The target is a KaiB domain-containing protein from Vulcanisaeta.

Target sequence: MAKIMIIITSKWDYLKDQLDALCTQVLKAGINCEIKSYDEPEAMKFIIRYGINNGMVRIPQIYIIDNDKVRQVKYRVTNDLKLVIDDFNNPNQ

The binder is an antibody Fv whose heavy chain (HC) and light chain (LC) are each numbered sequentially.

Starting design: VH: QVQLVQSGAEVKKPGSSVKVSCKASGGTSDKYYVNWVRQAPGQGLEWMGGIILVFDYTNYAQKFQGRVTITADKSTSTAYMELSSLRSEDTAVYYCARQTLFVPPGQKLKAVWGQGTTVTVSS VL: QSVLTQPPSASGTPGQRVTISCSGSSSIMGRSGVNWYQQLPGTAPKLLIYDDDDRASGVPDRFSGSKSGTSASLAISGLQSEDEADYYCAADVDDDHPYVFGGGIKLTVL

Computed backbone of the complex, before any changes:
């Protein structure tokens, strides 16, 4: 079964273009990718289950689904607002 | 600037219930996290529970499960906390606190607290 | 009876840097970020630091947070007499205790 990446963001997320590029990149690696707005019903279910931390919801949120296992992908944003994903290519984490 | 105004002080008998309101000034939104914290005289802070309106999501501390109900009304910008089966140990100042729900990169979380509501439980 | 442990008191002198601590198990400290609150006498608490080291809106940068291992710290540089207050850490602990405050620490400015 192919892995699925779910990216939850918003229309006002200034990282949107970089998230679109990520989605294109992982498709080349055989990972299906979907970008959802936080206010879509499916995205809200993900946030409620996995994405609330101390009453706070960081945006964006990135998940990989692999055989019903859900893993949140860690990322950082540099001072010049670049999205960096250090451990994306490690499927066992 | 947003202010949270809570309902006035209450004196209650053991076994009764209290419902505290927390009204936000300055417009309506469902993209906030509202939580309730109490403080008994001379004691520390104790988290009771919280609500996220946009997700219809409520979470409670286990200690209060079954006795506390937290609700909110978006149209009036008001949150409520109801505590039932009151005991003398429930005598405290009850605070509501509201914070922005979404924190994108480069933005800071905004938080504001109500003035507190004194609830006294005595015979 | 908090699983987040704070010393009962600390002190410092004006102009100096003071660091106050909050300890928990590795599972607690690894689960979510630690928040810090200030409570001046007779007032409601105020959020200072969220998610270990982010300052809330309106908080001066002389307040800073950090976390390492089983300990979180709040540092106050350029200590002022108005910093005399109670300080609480807080974090998610587990599903039954989704948010817990530490016992609080009274900071005295000498």

The site on the target centres on a helix bearing Met44, Ile47 and Ile48 and the loop from Ile52 to Pro60, with Tyr38 nearby. All structures and binding outcomes here are computed predictions, and none comes from an assay.

## Step 1: HC Val54Phe

HC Val54, in CDR-H2, only grazes target Met44. Relative to the starting design, the Val54Phe variant is predicted to bind better, and it becomes the current lead. The ring rests against target Tyr38, Asp39 and Met44, probably covering surface that valine is too short to reach.

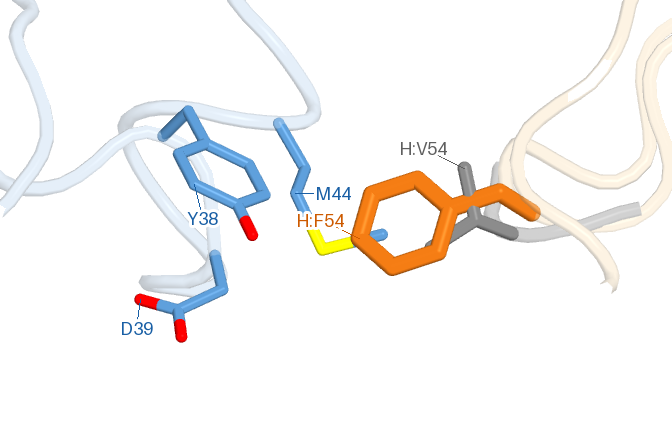
HC Val54Phe, with the old side chain in gray, the new one in orange, and target Tyr38, Asp39 and Met44 in blue. In every panel, a dashed line is a polar contact in that particular model; a bond that most other predictions lack is treated as absent in the text.

## Step 2: HC Tyr33Gln

HC Tyr33, in CDR-H1, lies against target Asn54 and Gly55. With Tyr33Gln, the binder is predicted to grip the target worse, and the swap is dropped. Glutamine keeps only the Gly55 contact. Although contacts form elsewhere, a flexible polar chain may cover this glycine's exposed backbone less well than a flat ring.

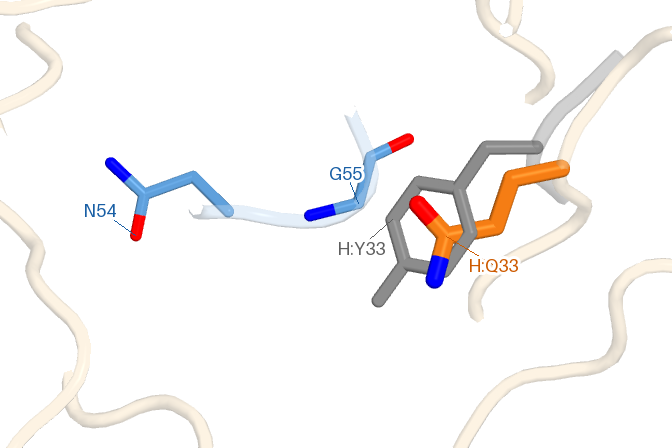
HC Tyr33Gln beside target Asn54 and Gly55.

## Step 3: HC Phe55Val

HC Phe55, in CDR-H2, sits on target Met44, Ile47 and Ile48. With Phe55Val in place, predicted binding falls, so phenylalanine stays. Valine no longer reaches Ile47, while HC Phe54 loses target Tyr38 and HC Ile52 loses target Ile52. The larger side chain likely both covers the hydrophobic helix face and supports its neighbours.

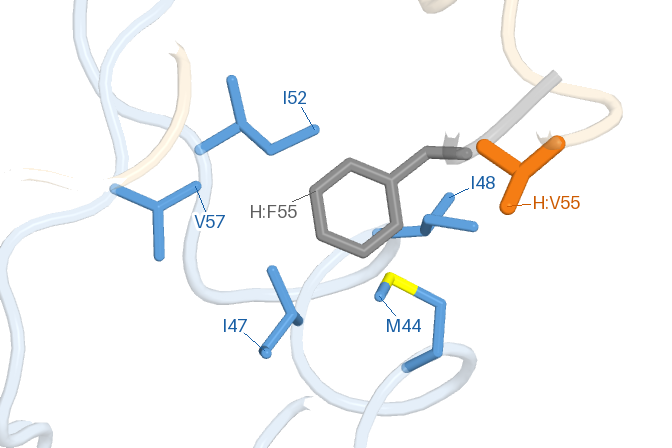
HC Phe55Val with target Met44, Ile47, Ile48, Ile52 and Val57.

## Step 4: HC Gln107Gly

HC Gln107, in CDR-H3, has no lasting contact with the target. For this binder, Gln107Gly is predicted to help binding, and it joins the current lead. Glycine makes no lasting contact either, so the contacts do not explain the gain. Its backbone freedom may let the loop adopt the bound shape more easily.

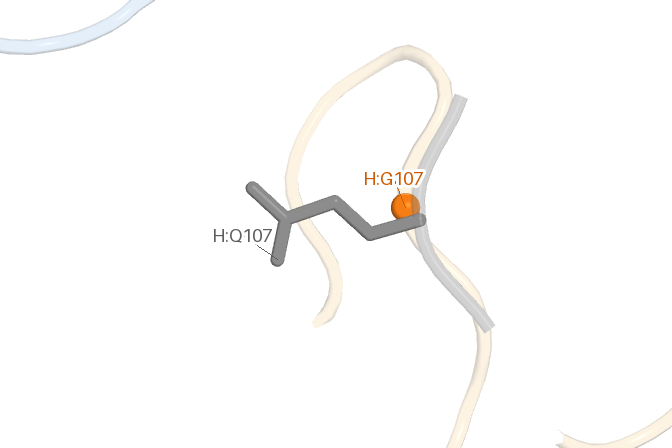
HC Gln107Gly, with no target residue near enough to be drawn.

## Step 5: HC Tyr33Asn

This step replaces the HC Tyr33 ring, which covers target Asn54 and Gly55, with asparagine. Relative to the current lead, the variant is expected to bind worse and is set aside. Asparagine touches Gly55 and hydrogen bonds to its backbone, but gives up Asn54. As with glutamine, an amide seems a poor substitute for the broad ring, even when it adds a hydrogen bond.

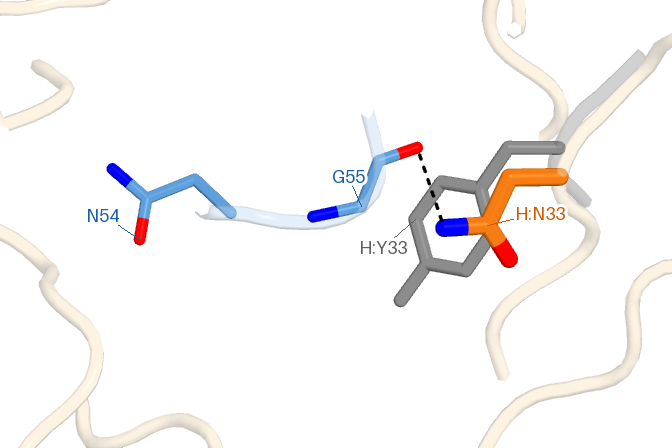
HC Tyr33Asn beside target Asn54 and Gly55.

## Step 6: HC Val103Ile

HC Val103, in CDR-H3, touches target Met56 and forms backbone-to-backbone hydrogen bonds with target Val57 and Ile59. With Val103Ile, the modelled grip is about the same, and valine is retained. Isoleucine keeps these interactions and reaches target Arg58, while LC Asp51 loses Met56. Both side chains are beta-branched and probably suit the backbone pairing equally.

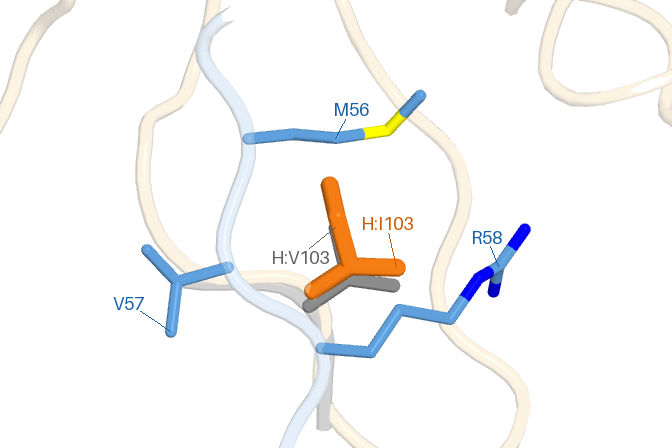
HC Val103Ile with target Met56, Val57 and Arg58.

## Step 7: LC Asp51Gly

LC Asp51, in CDR-L2, forms a salt bridge with target Arg58, hydrogen bonds to target Asn53 and touches target Met56. With Asp51Gly in place, predicted binding stays level, and the current lead stands. Glycine only brushes Arg58, and LC Asp92 gains a hydrogen bond to the backbone of target Asn54. The lost polar interactions may have done little more than repay the cost of shedding water.

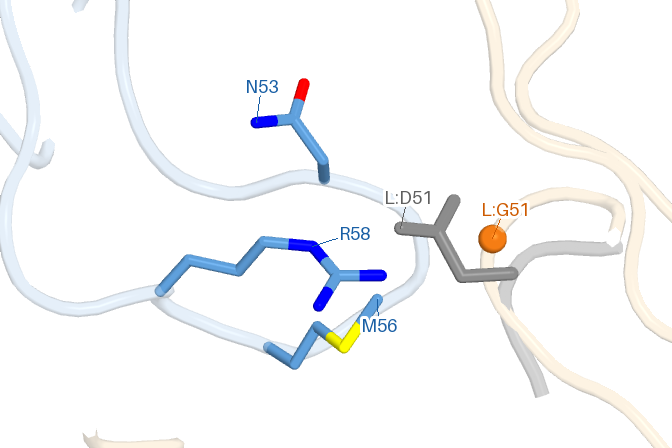
LC Asp51Gly with target Asn53, Met56 and Arg58.

## Step 8: LC Asp92Asn

LC Asp92, in CDR-L3, makes glancing contact with target Asn53 and Asn54. For this binder, Asp92Asn is computed to be binding-neutral and is not kept. Asparagine just grazes Asn54, whose hydrogen bond with LC Tyr99 gives way to one with the LC Gly33 backbone. The negative charge appears to matter little here.

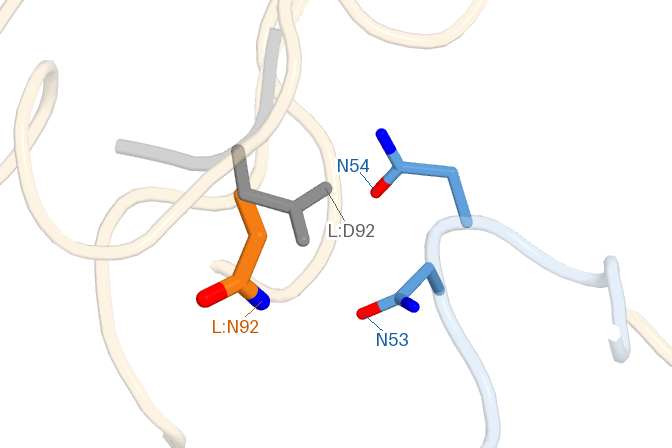
LC Asp92Asn near target Asn53 and Asn54.

## Step 9: HC Leu101Asp

HC Leu101, in CDR-H3, rests on target Val57 and pairs with its backbone. Relative to the current lead, the Leu101Asp variant is predicted to bind far worse and is discarded. The binder shifts on the target: the backbone bond moves to target Ile59, and HC Phe54 loses target Met44. A charge is probably costly against nonpolar Val57, and the rearrangement may reflect that cost.

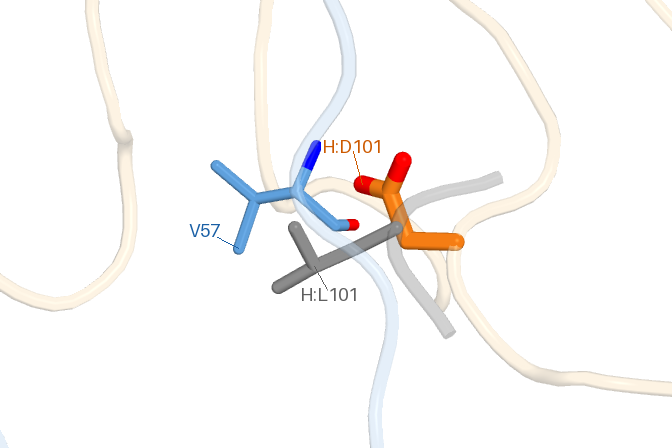
HC Leu101Asp near target Val57, with the old binder laid onto the new pose.

## Step 10: HC Phe54Leu

HC Phe54 spans target Tyr38, Asp39 and Met44 from CDR-H2. With Phe54Leu, the binder is expected to grip worse, so the ring stays. Leucine merely skims Tyr38 and Met44. Since valine also trails phenylalanine, this position seems to need the reach and flat face of a ring as well as hydrophobicity.

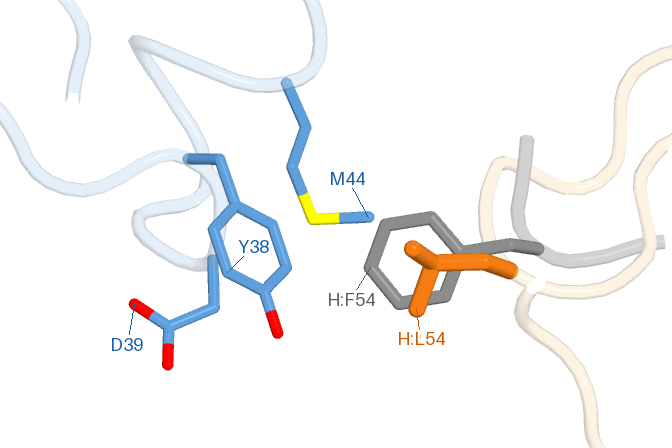
HC Phe54Leu with target Tyr38, Asp39 and Met44.

## Step 11: HC Leu109Gln

HC Leu109, in CDR-H3, leans on target Met56. With Leu109Gln in place, computed binding holds level, and leucine remains. Glutamine keeps only a faint contact with Met56, while HC Tyr57 picks up target Ile48. The loss may be tolerable because HC Val103 and LC Tyr50 also cover the methionine.

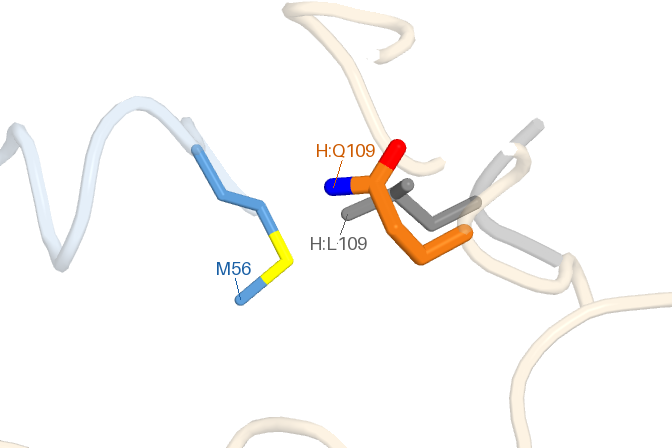
HC Leu109Gln beside target Met56.

## Step 12: LC Tyr50Trp

LC Tyr50, a framework residue, also lies against target Met56. For this binder, Tyr50Trp is predicted to hinder binding severely and is rejected. Tryptophan keeps Met56 and adds target Arg58, while LC Asp51 loses Met56. That same loss is tolerated in step 6, so the contacts alone do not explain the drop. The bulkier indole may crowd this part of the interface.

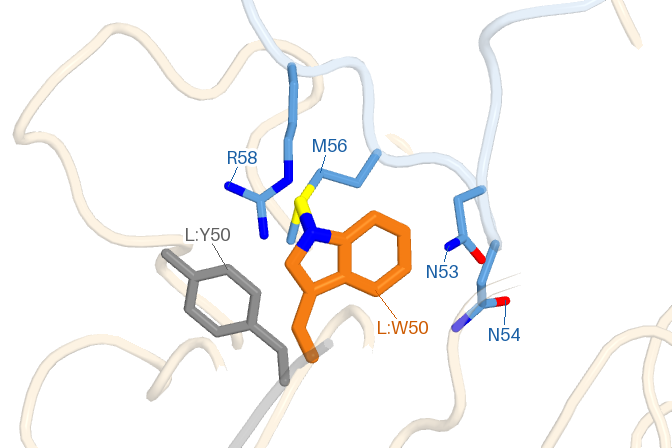
LC Tyr50Trp with target Asn53, Asn54, Met56 and Arg58.

## Step 13: LC Ser32Thr

LC Ser32, in CDR-L1, lightly contacts target Asn53. Relative to the current lead, the Ser32Thr variant is expected to bind about the same and is not adopted. Threonine sits more fully against Asn53, while HC Phe55 loses a contact with target Ile52. An extra methyl group against a polar residue probably offers little.

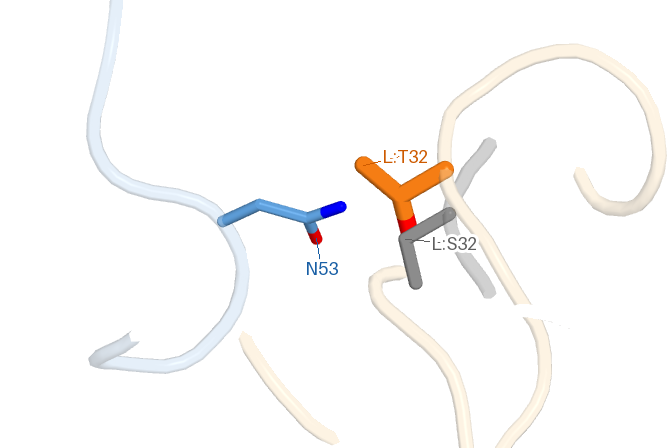
LC Ser32Thr beside target Asn53.

## Step 14: HC Phe102Met

HC Phe102, in CDR-H3, nestles among target Tyr38, Val57 and Ile59. With Phe102Met, the modelled grip is far weaker, and phenylalanine stays. Methionine touches the same residues, and HC Phe55 loses target Ile52 just as in the neutral step 13, so the contacts leave the penalty unexplained. A rigid ring may fill this hydrophobic patch and engage Tyr38 in a way that a flexible chain cannot.

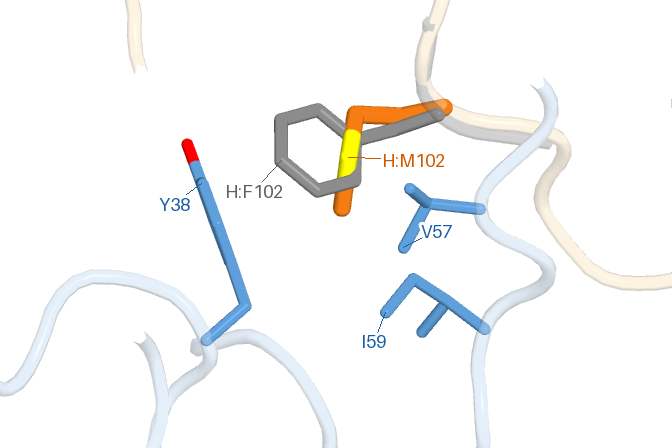
HC Phe102Met with target Tyr38, Val57 and Ile59.

## Step 15: LC Tyr99Gln

LC Tyr99, in CDR-L3, presses against target Asn54 and hydrogen bonds to it. With Tyr99Gln in place, predicted binding rises, and the swap enters the current lead. Glutamine keeps a hydrogen bond without the close packing. The LC Gly33 backbone now bonds to Asn54, HC Gln99 bonds to the backbone of target Gly55, and HC Tyr57 meets target Ile48. Some HC contacts with target Ile52 and Asn54 lapse. The slimmer side chain may let the target loop settle among its polar partners.

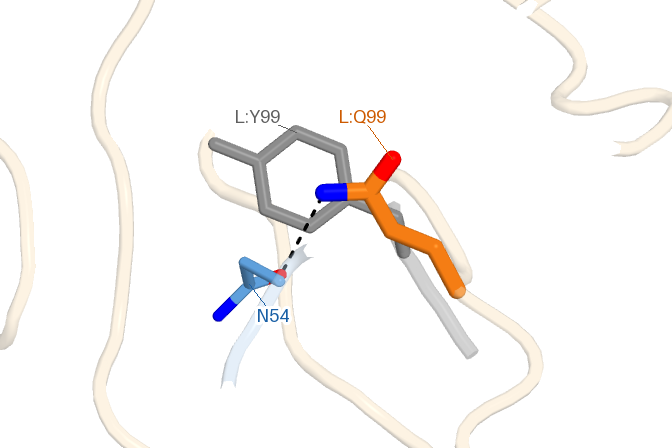
LC Tyr99Gln beside target Asn54.

## Step 16: HC Lys31Glu

HC Lys31, in CDR-H1, lies along target Tyr38. For this binder, Lys31Glu is predicted to be binding-neutral, and lysine is retained. Glutamate trades the packing for a hydrogen bond to Tyr38. The interactions may be of similar worth, with no evident preference for either charge.

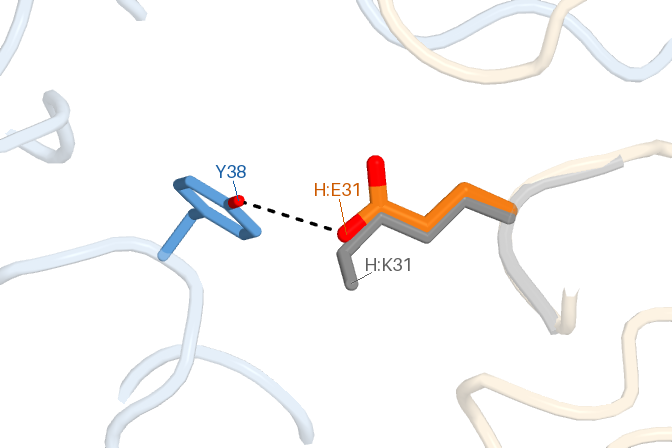
HC Lys31Glu beside target Tyr38.

## Step 17: LC Asp92Met

LC Asp92, in CDR-L3, now rests on target Asn54 and hydrogen bonds to its backbone. Relative to the current lead, the Asp92Met variant is computed to bind about the same and is not carried forward. Methionine stretches across target Ile52, Asn53 and Asn54 but forfeits that bond, and LC His97 loses its bond to the backbone of target Ile52. Broader packing plausibly offsets the lost hydrogen bonds.

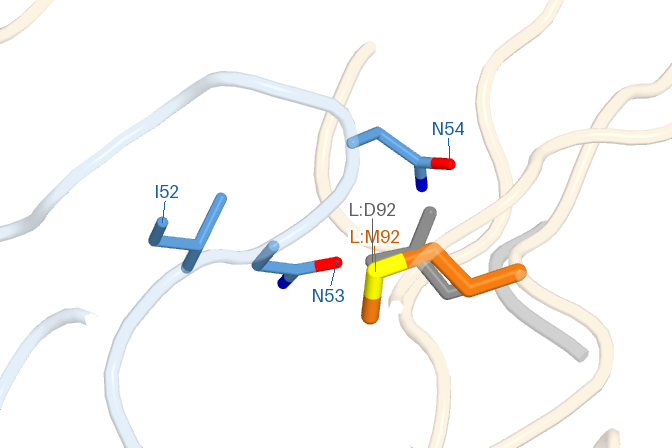
LC Asp92Met with target Ile52, Asn53 and Asn54.

## The resulting design

The best design in the series combines HC Val54Phe, HC Gln107Gly and LC Tyr99Gln. It is predicted to bind far better than the start, and its interface is modelled with confidence.

Final design: VH: QVQLVQSGAEVKKPGSSVKVSCKASGGTSDKYYVNWVRQAPGQGLEWMGGIILFFDYTNYAQKFQGRVTITADKSTSTAYMELSSLRSEDTAVYYCARQTLFVPPGGKLKAVWGQGTTVTVSS VL: QSVLTQPPSASGTPGQRVTISCSGSSSIMGRSGVNWYQQLPGTAPKLLIYDDDDRASGVPDRFSGSKSGTSASLAISGLQSEDEADYYCAADVDDDHPQVFGGGIKLTVL

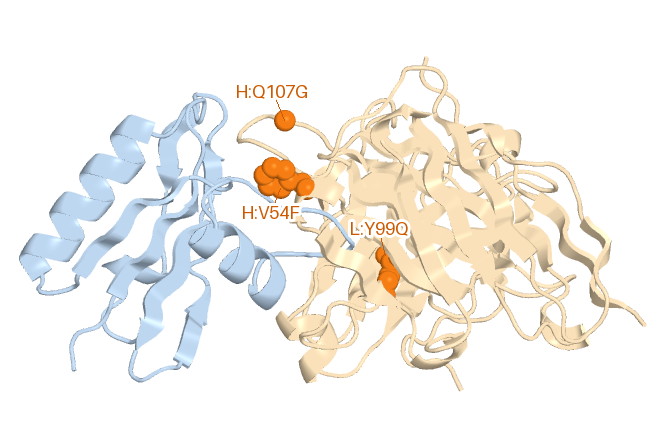
The whole final complex, with the target in pale blue, the binder in pale orange and the side chains that differ from the start as orange spheres.

## What this target wants

The predictions favor aromatic rings over the target's largely hydrophobic surface: HC Phe54 at Tyr38 and Met44, HC Phe55 on the helix, and HC Phe102 among Tyr38, Val57 and Ile59. They also favor a CDR-H3 that pairs with the target backbone, with nonpolar leucine at HC 101 and valine or isoleucine at HC 103. Glycine is preferred to glutamine at HC 107, although neither holds a target contact.

Along the target loop, the models prefer tyrosine at HC 33 over Gly55, tyrosine at LC 50 against Met56, and the slimmer, hydrogen-bonding glutamine at LC 99 beside Asn54. HC 31, HC 109, LC 32, LC 51 and LC 92 tolerate the swaps tried, even one that removes a salt bridge.

The predictions argue against smaller aliphatic residues at HC 54 or HC 55 and amides at HC 33, and most strongly against aspartate at HC 101, methionine at HC 102 and tryptophan at LC 50.